# Tuning a nanobody against a lettuce cupin protein

The starting design is a nanobody that lays its three binding loops (CDRs) and part of its framework across the strands of an (S)-ureidoglycine aminohydrolase cupin domain-containing protein from Lactuca. All structures and binding effects here are computed predictions, not experimental findings.

Target: MASLIISPPLISSSKRTKPEFKTSHSSTHGGGMIISMQRPLEEIYSIRVEKNVSKERLSELGVSKWSTWKTGKCNVPWDWHVDQLVYIEEGEVRVVPEGSERHMSFVAGDLVRYPKWFEADLWFNGYYQERYSFRAYGDD

Starting binder: EVQLVESGGGQVETGGSLRLSCQASGSTSSINDMAWFRQRPGKEREFVATISRSGLDITYGSSVKGRFTISRDNAKSTVYLQMNSLKPEDTAVYYCYAVLSLGKSWGQGTQVTVSS

A model of the two together, with the target as the first chain:
């Protein structure tokens, strides 16, 4: 199960400095239509995503040994205190980073790595099931 | 609602060992993964170890791998941290952490002090 979004009560706050970018920026020029170049949220927030992950990849990661988490329709805020690797088995999560007006969407077949210190609102519009494992490498 | 209480902290010399325990109470059937974090003086809280409910998925922080061992006894709703080959850098408040079916819980912490 993913780390749930409910804020911890007493000693949850970590003092680690958040990544310095949480916003999208665009620039617009005169002299014609220029579509604003927005960086993908995954890039801004260092979210790694593999789409349509193969059975071989899942076996290599040992996903069958990971914990399972399930939910229905809900909205929960979350902050990560350790990297979390998530394989989505069913459903969709919409991830709205703290401070952003945009979202990322991840669906069944996706393998997602949420980094330590990431904060977001998670939105589930129906039944959702994932496998997850906490990962420490890359703490530095 | 789950309450976590750590014990087993104390003072020990470099090279020594300690065993931490964390007893959960309340709605313990809702507990999934359990973990240890620590906060060293002047540092951010950092991940130490986690263990899944089944015990089949265990992960360690790089600074403690090979020296610390996490284990759990689900019948007692307890997670343990065996800390061997302790170093002054391991001096910290150690916090128990539990992932629940809905939400998470933190303990109040136990002090570990490793003297030179």
């Amino acid at each position: 199960m993913a780390s749930l979004i409910i804020s911890p009560p007493l000693i949850s706050s970590s003092k680690r400095t958040k990544p310095e970018f949480k916003t999208s920026h665009s620039s617009t020029h005169g002299g014609g239509m220029i579509i604003s170049m927005q960086r993908p949220l995954e890039e801004i927030y260092s979210i790694r995503v593999e789409k349509n992950v193969s059975k071989e990849r899942l076996s290599e990661l040992g996903v069958s040994k990971w914990s399972t988490w399930k939910t229905g329709k809900c909205n929960v805020p979350w902050d990560w205190h350790v990297d979390q690797l998530v394989y989505i088995e069913e459903g969709e999560v919409r991830v709205v980073p703290e401070g952003s007006e945009r979202h990322m969407s991840f669906v069944a077949g996706d393998l997602v790595r949420y980094p330590k210190w990431f904060e977001a609102d998670l939105w589930f519009n129906g039944y959702y099931q994932e496998r997850y494992s906490f990962r420490a490498y890359g703490d530095d | 609602e789950v309450q976590l209480v750590e014990s087993g902290g104390g003072q020990v010399e470099t090279g020594g060992s300690l065993r931490l325990s964390c007893q959960a109470s309340g709605s313990t059937s809702s507990i999934n993964d359990m973990a240890w974090f620590r906060q060293r003086p002047g540092k951010e809280r950092e991940f130490v170890a986690t263990i899944s409910r089944s015990g089949l998925d265990i992960t360690y922080g790089s600074s403690v791998k090979g020296r610390f061992t996490i284990s759990r006894d689900n019948a007692k709703s307890t997670v343990y941290l065996q800390m061997n080959s302790l170093k002054p850098e391991d001096t910290a408040v150690y916090y128990c952490y539990a992932v629940l079916s809905l939400g998470k819980s933190w303990g109040q912490g136990t002090q570990v002090t490793v003297s030179s």

Numbering is sequential along each chain, not by an antibody scheme. Binder Asp33, Thr50 and Val99 gather around target Phe134, while the binder's framework residues Phe37 and Phe47 cover target Val82.

## Round 1: Val99Leu

Binder Val99, in CDR3, rests against target Phe134. What happens to predicted binding with Val99Leu?

It likely goes up, and this becomes the working design. The binder shifts, and leucine reaches target Trp78 and Tyr132 as well as Phe134, probably filling this aromatic patch better.

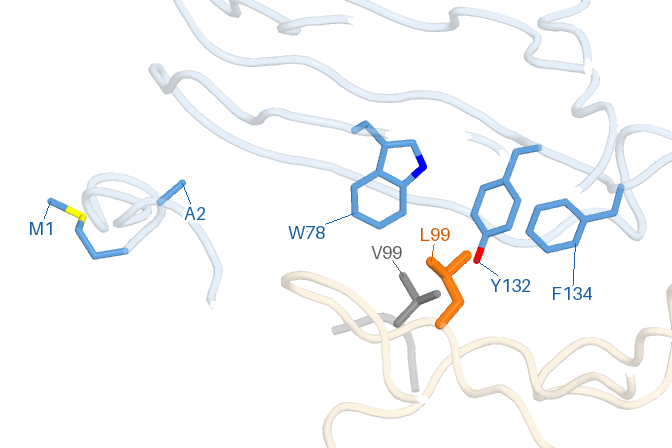
Val99Leu, old side chain gray and new orange, with target Trp78, Tyr132 and Phe134 in blue. Dashes in these pictures mark polar contacts in a single prediction; the description keeps to bonds found in a majority of the models.

## Round 2: Asp33Glu

Binder Asp33, in CDR1, hydrogen-bonds to target Ser67 and Tyr132 and lies against Tyr132 and Phe134. Does Asp33Glu leave binding better or worse?

Far worse, by prediction, so aspartate stays. The hydrogen bond to target Tyr132 disappears, suggesting that the longer side chain overshoots a tight polar site.

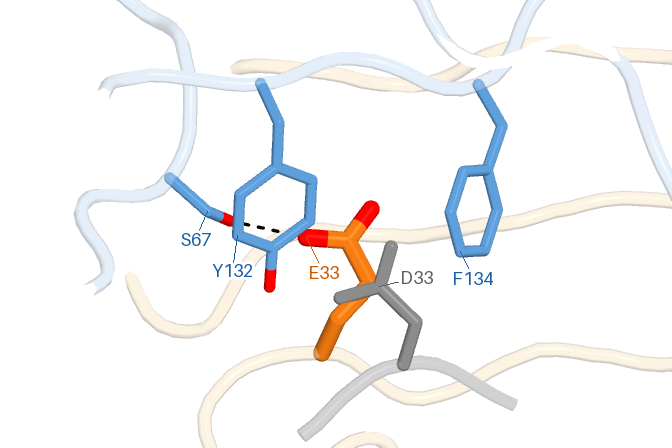
Asp33Glu with target Ser67, Tyr132 and Phe134.

## Round 3: Lys104Gln

Binder Lys104, in CDR3, lies along target Trp78, forms a salt bridge with Asp79 and hydrogen-bonds to its backbone. Does Lys104Gln raise binding?

It doesn't; predicted binding falls, and lysine stays. Glutamine keeps target Trp78 but loses Asp79, the likely cost.

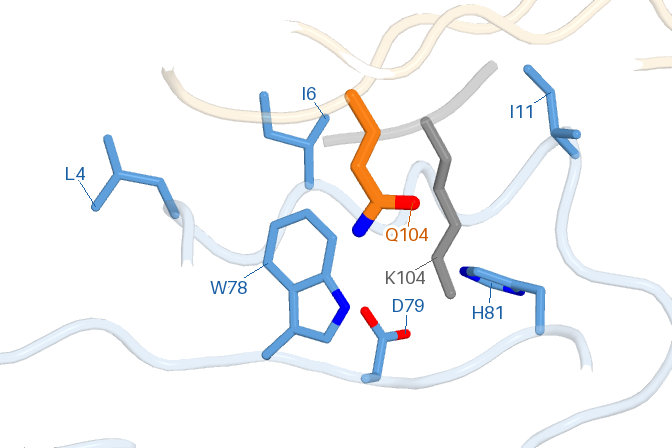
Lys104Gln with target Trp78, Asp79 and His81.

## Round 4: Leu99Ala

Binder Leu99 spans target Trp78, Tyr132 and Phe134. Is Leu99Ala predicted to bind more strongly?

No, it appears far weaker and is discarded. Alanine only grazes target Tyr132, presumably leaving the hydrophobic patch unfilled.

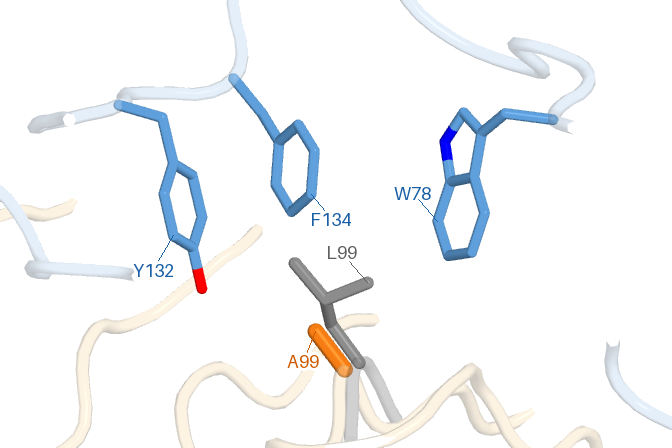
Leu99Ala with target Trp78, Tyr132 and Phe134.

## Round 5: Leu56Glu

Binder Leu56, in CDR2, leans on target Lys65. Does Leu56Glu outperform the working design?

No, they are predicted to perform alike, and leucine stays. Glutamate touches target Lys65 without forming a salt bridge, which may be why its charge adds nothing.

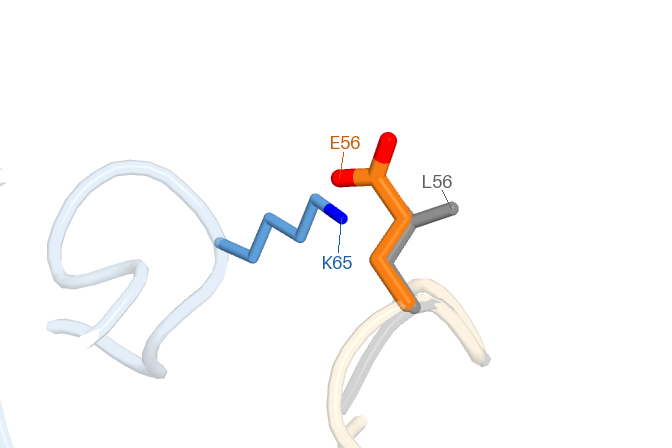
Leu56Glu beside target Lys65.

## Round 6: Asp33Thr

Binder Asp33 links target Ser67 and Tyr132 and touches Phe134. What happens to modelled binding with Asp33Thr?

It likely goes down, so aspartate remains. Threonine preserves the hydrogen bonds but loses the charge and the contact with target Phe134. A short carboxylate may suit these partners better than a branched alcohol.

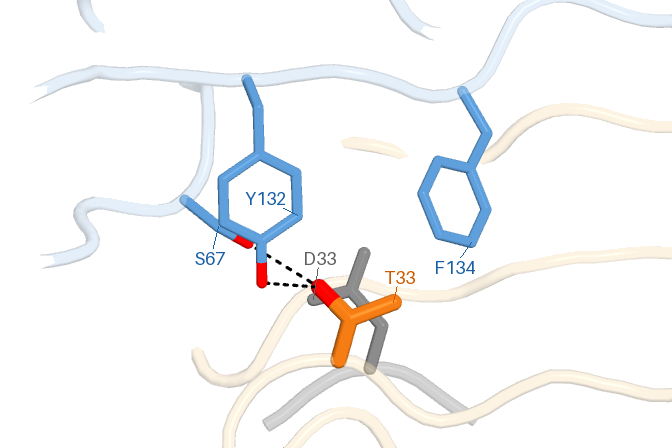
Asp33Thr with target Ser67, Tyr132 and Phe134.

## Round 7: Thr59Lys

Binder Thr59, in CDR2, touches target Phe134 and hydrogen-bonds to its backbone. Is binding better or worse with Thr59Lys?

Worse, by prediction, and threonine stays. Lysine gives up that bond and sits against target Arg135, where like charges probably repel.

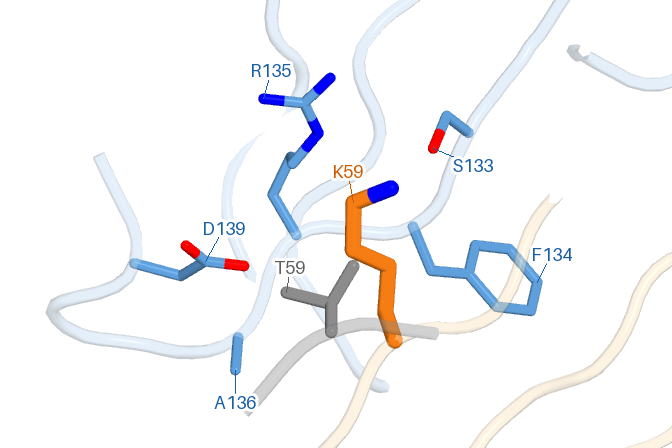
Thr59Lys with target Phe134 and Arg135.

## Round 8: Asp33Phe, Tyr97Trp, Leu99Ile and Leu102Ile

Binder Asp33 bonds to target Ser67 and Tyr132, and binder Leu99 fills the aromatic patch. Elsewhere in CDR3, Tyr97 brushes target Trp78, while Leu102 has no lasting partner. Do Asp33Phe, Tyr97Trp, Leu99Ile and Leu102Ile together raise binding?

They don't; predicted binding falls sharply, and none is kept. The variant cannot be placed reliably on the target. Losing aspartate's hydrogen bonds is a plausible cause, but no mutation can be singled out.

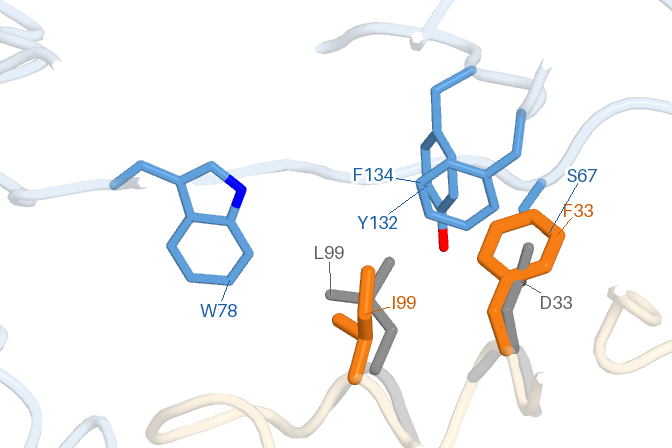
Asp33Phe and Leu99Ile, laid onto the earlier pose, with target Ser67, Trp78, Tyr132 and Phe134.

## Round 9: Leu102Phe

Binder Leu102 makes no consistent contact with the target. Is Leu102Phe predicted to bind more strongly?

Yes, it appears stronger and becomes the working design. The pose moves, but phenylalanine finds no regular partner either, so the contacts do not explain the gain.

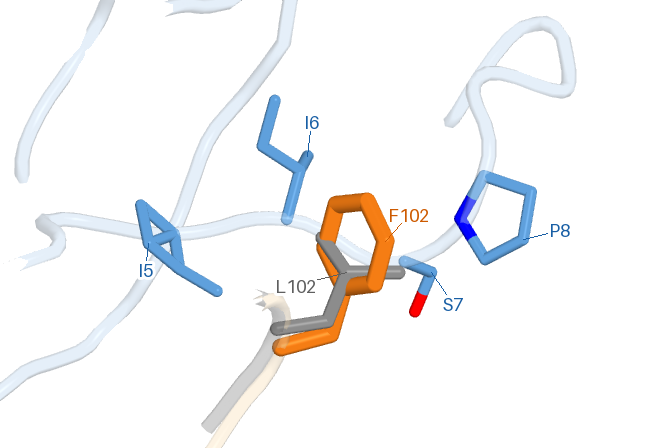
Leu102Phe with target Ile5, Ile6, Ser7 and Pro8.

## Round 10: Lys104Met

Binder Lys104 now touches target Trp78 and His81 while holding Asp79. Does Lys104Met outperform the working design?

No, it is predicted to underperform and is dropped. Methionine keeps the ring contacts but loses target Asp79, suggesting that packing alone cannot replace the polar link.

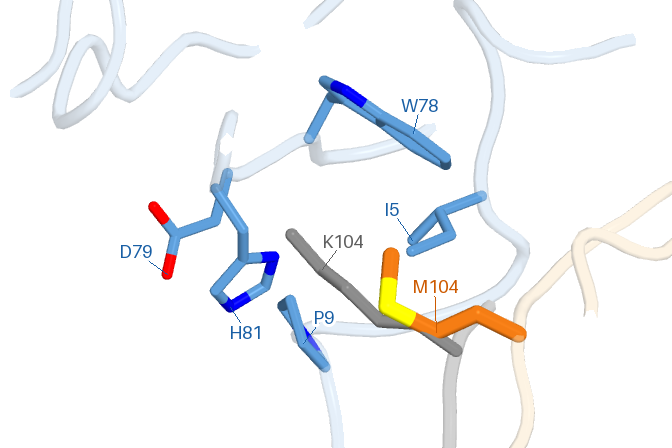
Lys104Met with target Trp78, Asp79 and His81.

## Round 11: Asp33Glu, Leu99Phe, Phe102Gly and Gly103Ser

Binder Asp33 holds target Ser67 and Tyr132, and binder Leu99 now meets target Ala2 and Ser3 besides the aromatic patch. In CDR3, Phe102 lacks a stable partner and Gly103 skims target Trp78. What happens to predicted binding with Asp33Glu, Leu99Phe, Phe102Gly and Gly103Ser?

It likely drops steeply, and the set is discarded. Glutamate again misses the bond to target Tyr132, and phenylalanine keeps only the aromatic contacts. The new glycine and serine make glancing contact. Asp33Glu, very costly alone, could account for the loss.

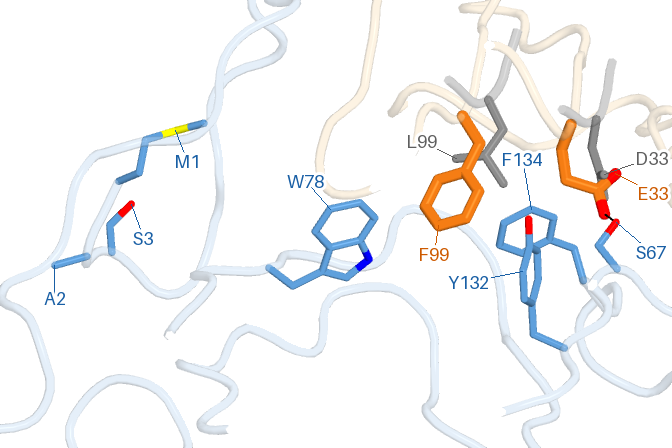
Leu99Phe and Asp33Glu with target Ser67, Trp78, Tyr132 and Phe134.

## Round 12: Ser101Asn

Binder Ser101, in CDR3, just reaches target Trp69. Does Ser101Asn leave binding better or worse?

Neither; predicted binding looks about equal, and serine stays. A backbone hydrogen bond to target Trp69 appears, perhaps offset by binder Leu56 leaving target Lys65.

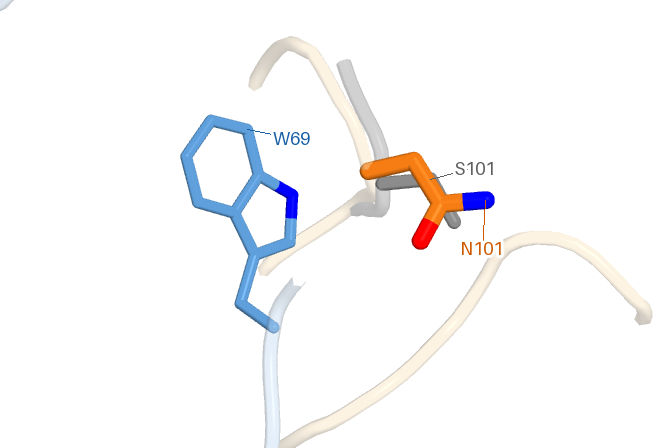
Ser101Asn with target Trp69, the old binder laid onto the new pose.

## Round 13: Asp57Val

Binder Asp57, in CDR2, touches target Trp66 and hydrogen-bonds to Ser133. Does Asp57Val raise binding?

It doesn't; predicted binding is much lower, so aspartate stays. Valine nestles against target Lys65 and Trp66 but cannot bond to Ser133, which appears to matter more.

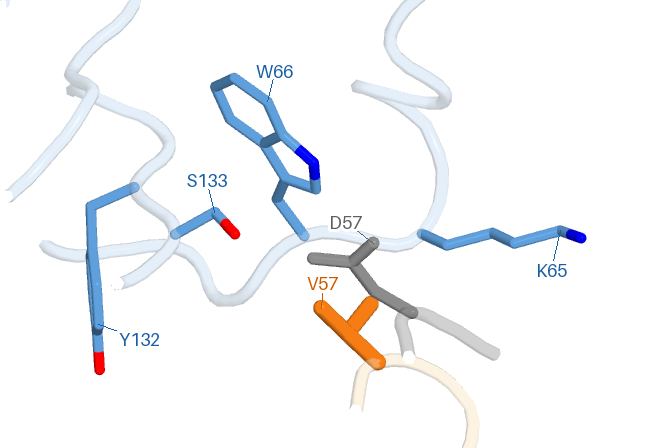
Asp57Val with target Lys65, Trp66 and Ser133.

## Round 14: Ser52Arg

Binder Ser52, in CDR2, lightly contacts target Ser67. Is Ser52Arg predicted to bind more strongly?

No, it appears far weaker and is rejected. No trustworthy pose emerges, so contacts cannot say why, though arginine may be too bulky here.

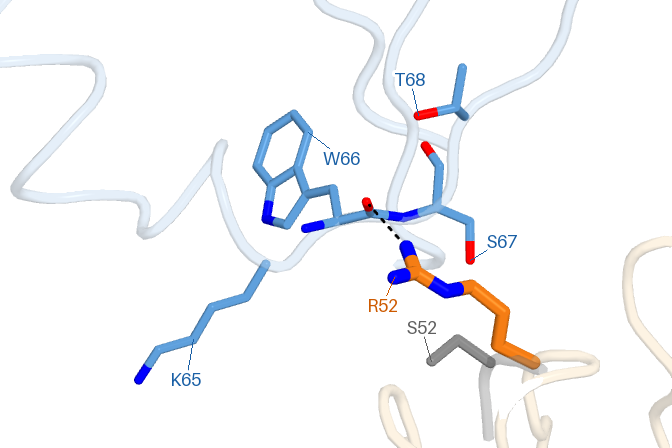
Ser52Arg with target Lys65, Trp66, Ser67 and Thr68.

## Round 15: Leu99Ile

Binder Leu99 contacts target Ala2, Ser3, Trp78, Tyr132 and Phe134. Does Leu99Ile outperform the working design?

No, it is predicted to underperform, and leucine stays. Isoleucine retains only target Phe134. Although equal in size, it branches nearer the backbone, which probably limits its reach.

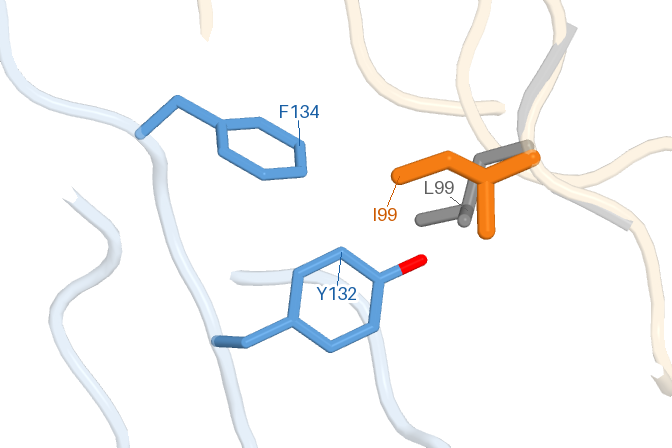
Leu99Ile with target Tyr132 and Phe134, the old binder laid onto the new pose.

## Round 16: Thr50Asn, Ser101Pro, Gly103Ser and Lys104Gln

Binder Thr50, in CDR2, rests on target Phe134. Binder Ser101 and Gly103 graze target Trp69 and Trp78 respectively, and binder Lys104 holds target Trp78, Asp79 and His81. What happens to predicted binding with Thr50Asn, Ser101Pro, Gly103Ser and Lys104Gln?

It likely goes up, and all four are kept. In the shifted pose, binder Asn50 still meets target Phe134, the backbone of binder Pro101 hydrogen-bonds to target Ser7 and Trp69, and binder Ser103 touches target Leu10. Binder Gln104, unfavorable alone in round 3, now hydrogen-bonds to target Asp79. Proline may steady the loop, but the credit belongs to the combination.

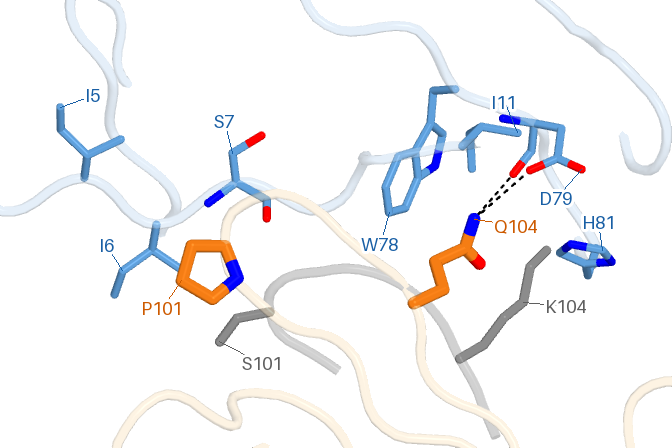
Lys104Gln and Ser101Pro with target Ser7, Trp78 and Asp79.

## What this target wants

Round 16 gives the best design, predicted to bind far better than the start, with a confidently modelled interface. It carries Thr50Asn, Val99Leu, Ser101Pro, Leu102Phe, Gly103Ser and Lys104Gln.

Final binder: EVQLVESGGGQVETGGSLRLSCQASGSTSSINDMAWFRQRPGKEREFVANISRSGLDITYGSSVKGRFTISRDNAKSTVYLQMNSLKPEDTAVYYCYALLPFSQSWGQGTQVTVSS

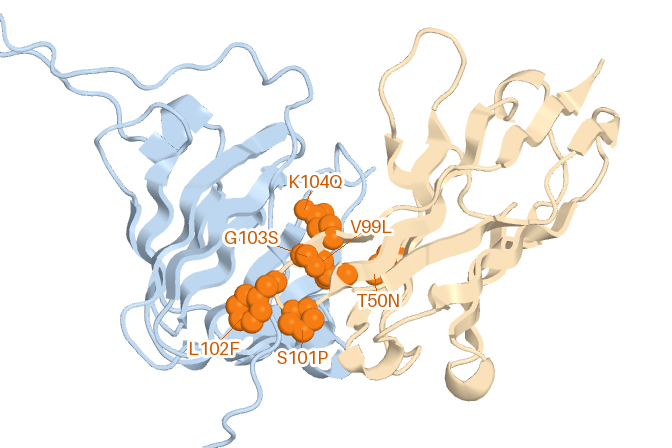
The final complex, target pale blue and binder pale orange, with changed side chains as orange spheres.

The predictions favor a hydrophobic center with closely fitted polar contacts around it. Leucine at binder position 99 fits target Trp78, Tyr132 and Phe134 better than alanine, valine or isoleucine. Short polar side chains surround it: binder Asp33 for target Ser67 and Tyr132, binder Asp57 for target Ser133, and binder Thr59 for the backbone of target Phe134.

They also favor a donor at binder position 104 that reaches target Asp79, either lysine or, alongside the round 16 mutations, glutamine. Phenylalanine suits binder position 102, where it ends up against target Ser7, Trp69 and Val76.

On the binder, the predictions argue against lengthening Asp33, putting hydrophobic residues at 57 or 104, and placing long, positive side chains at 52 or 59.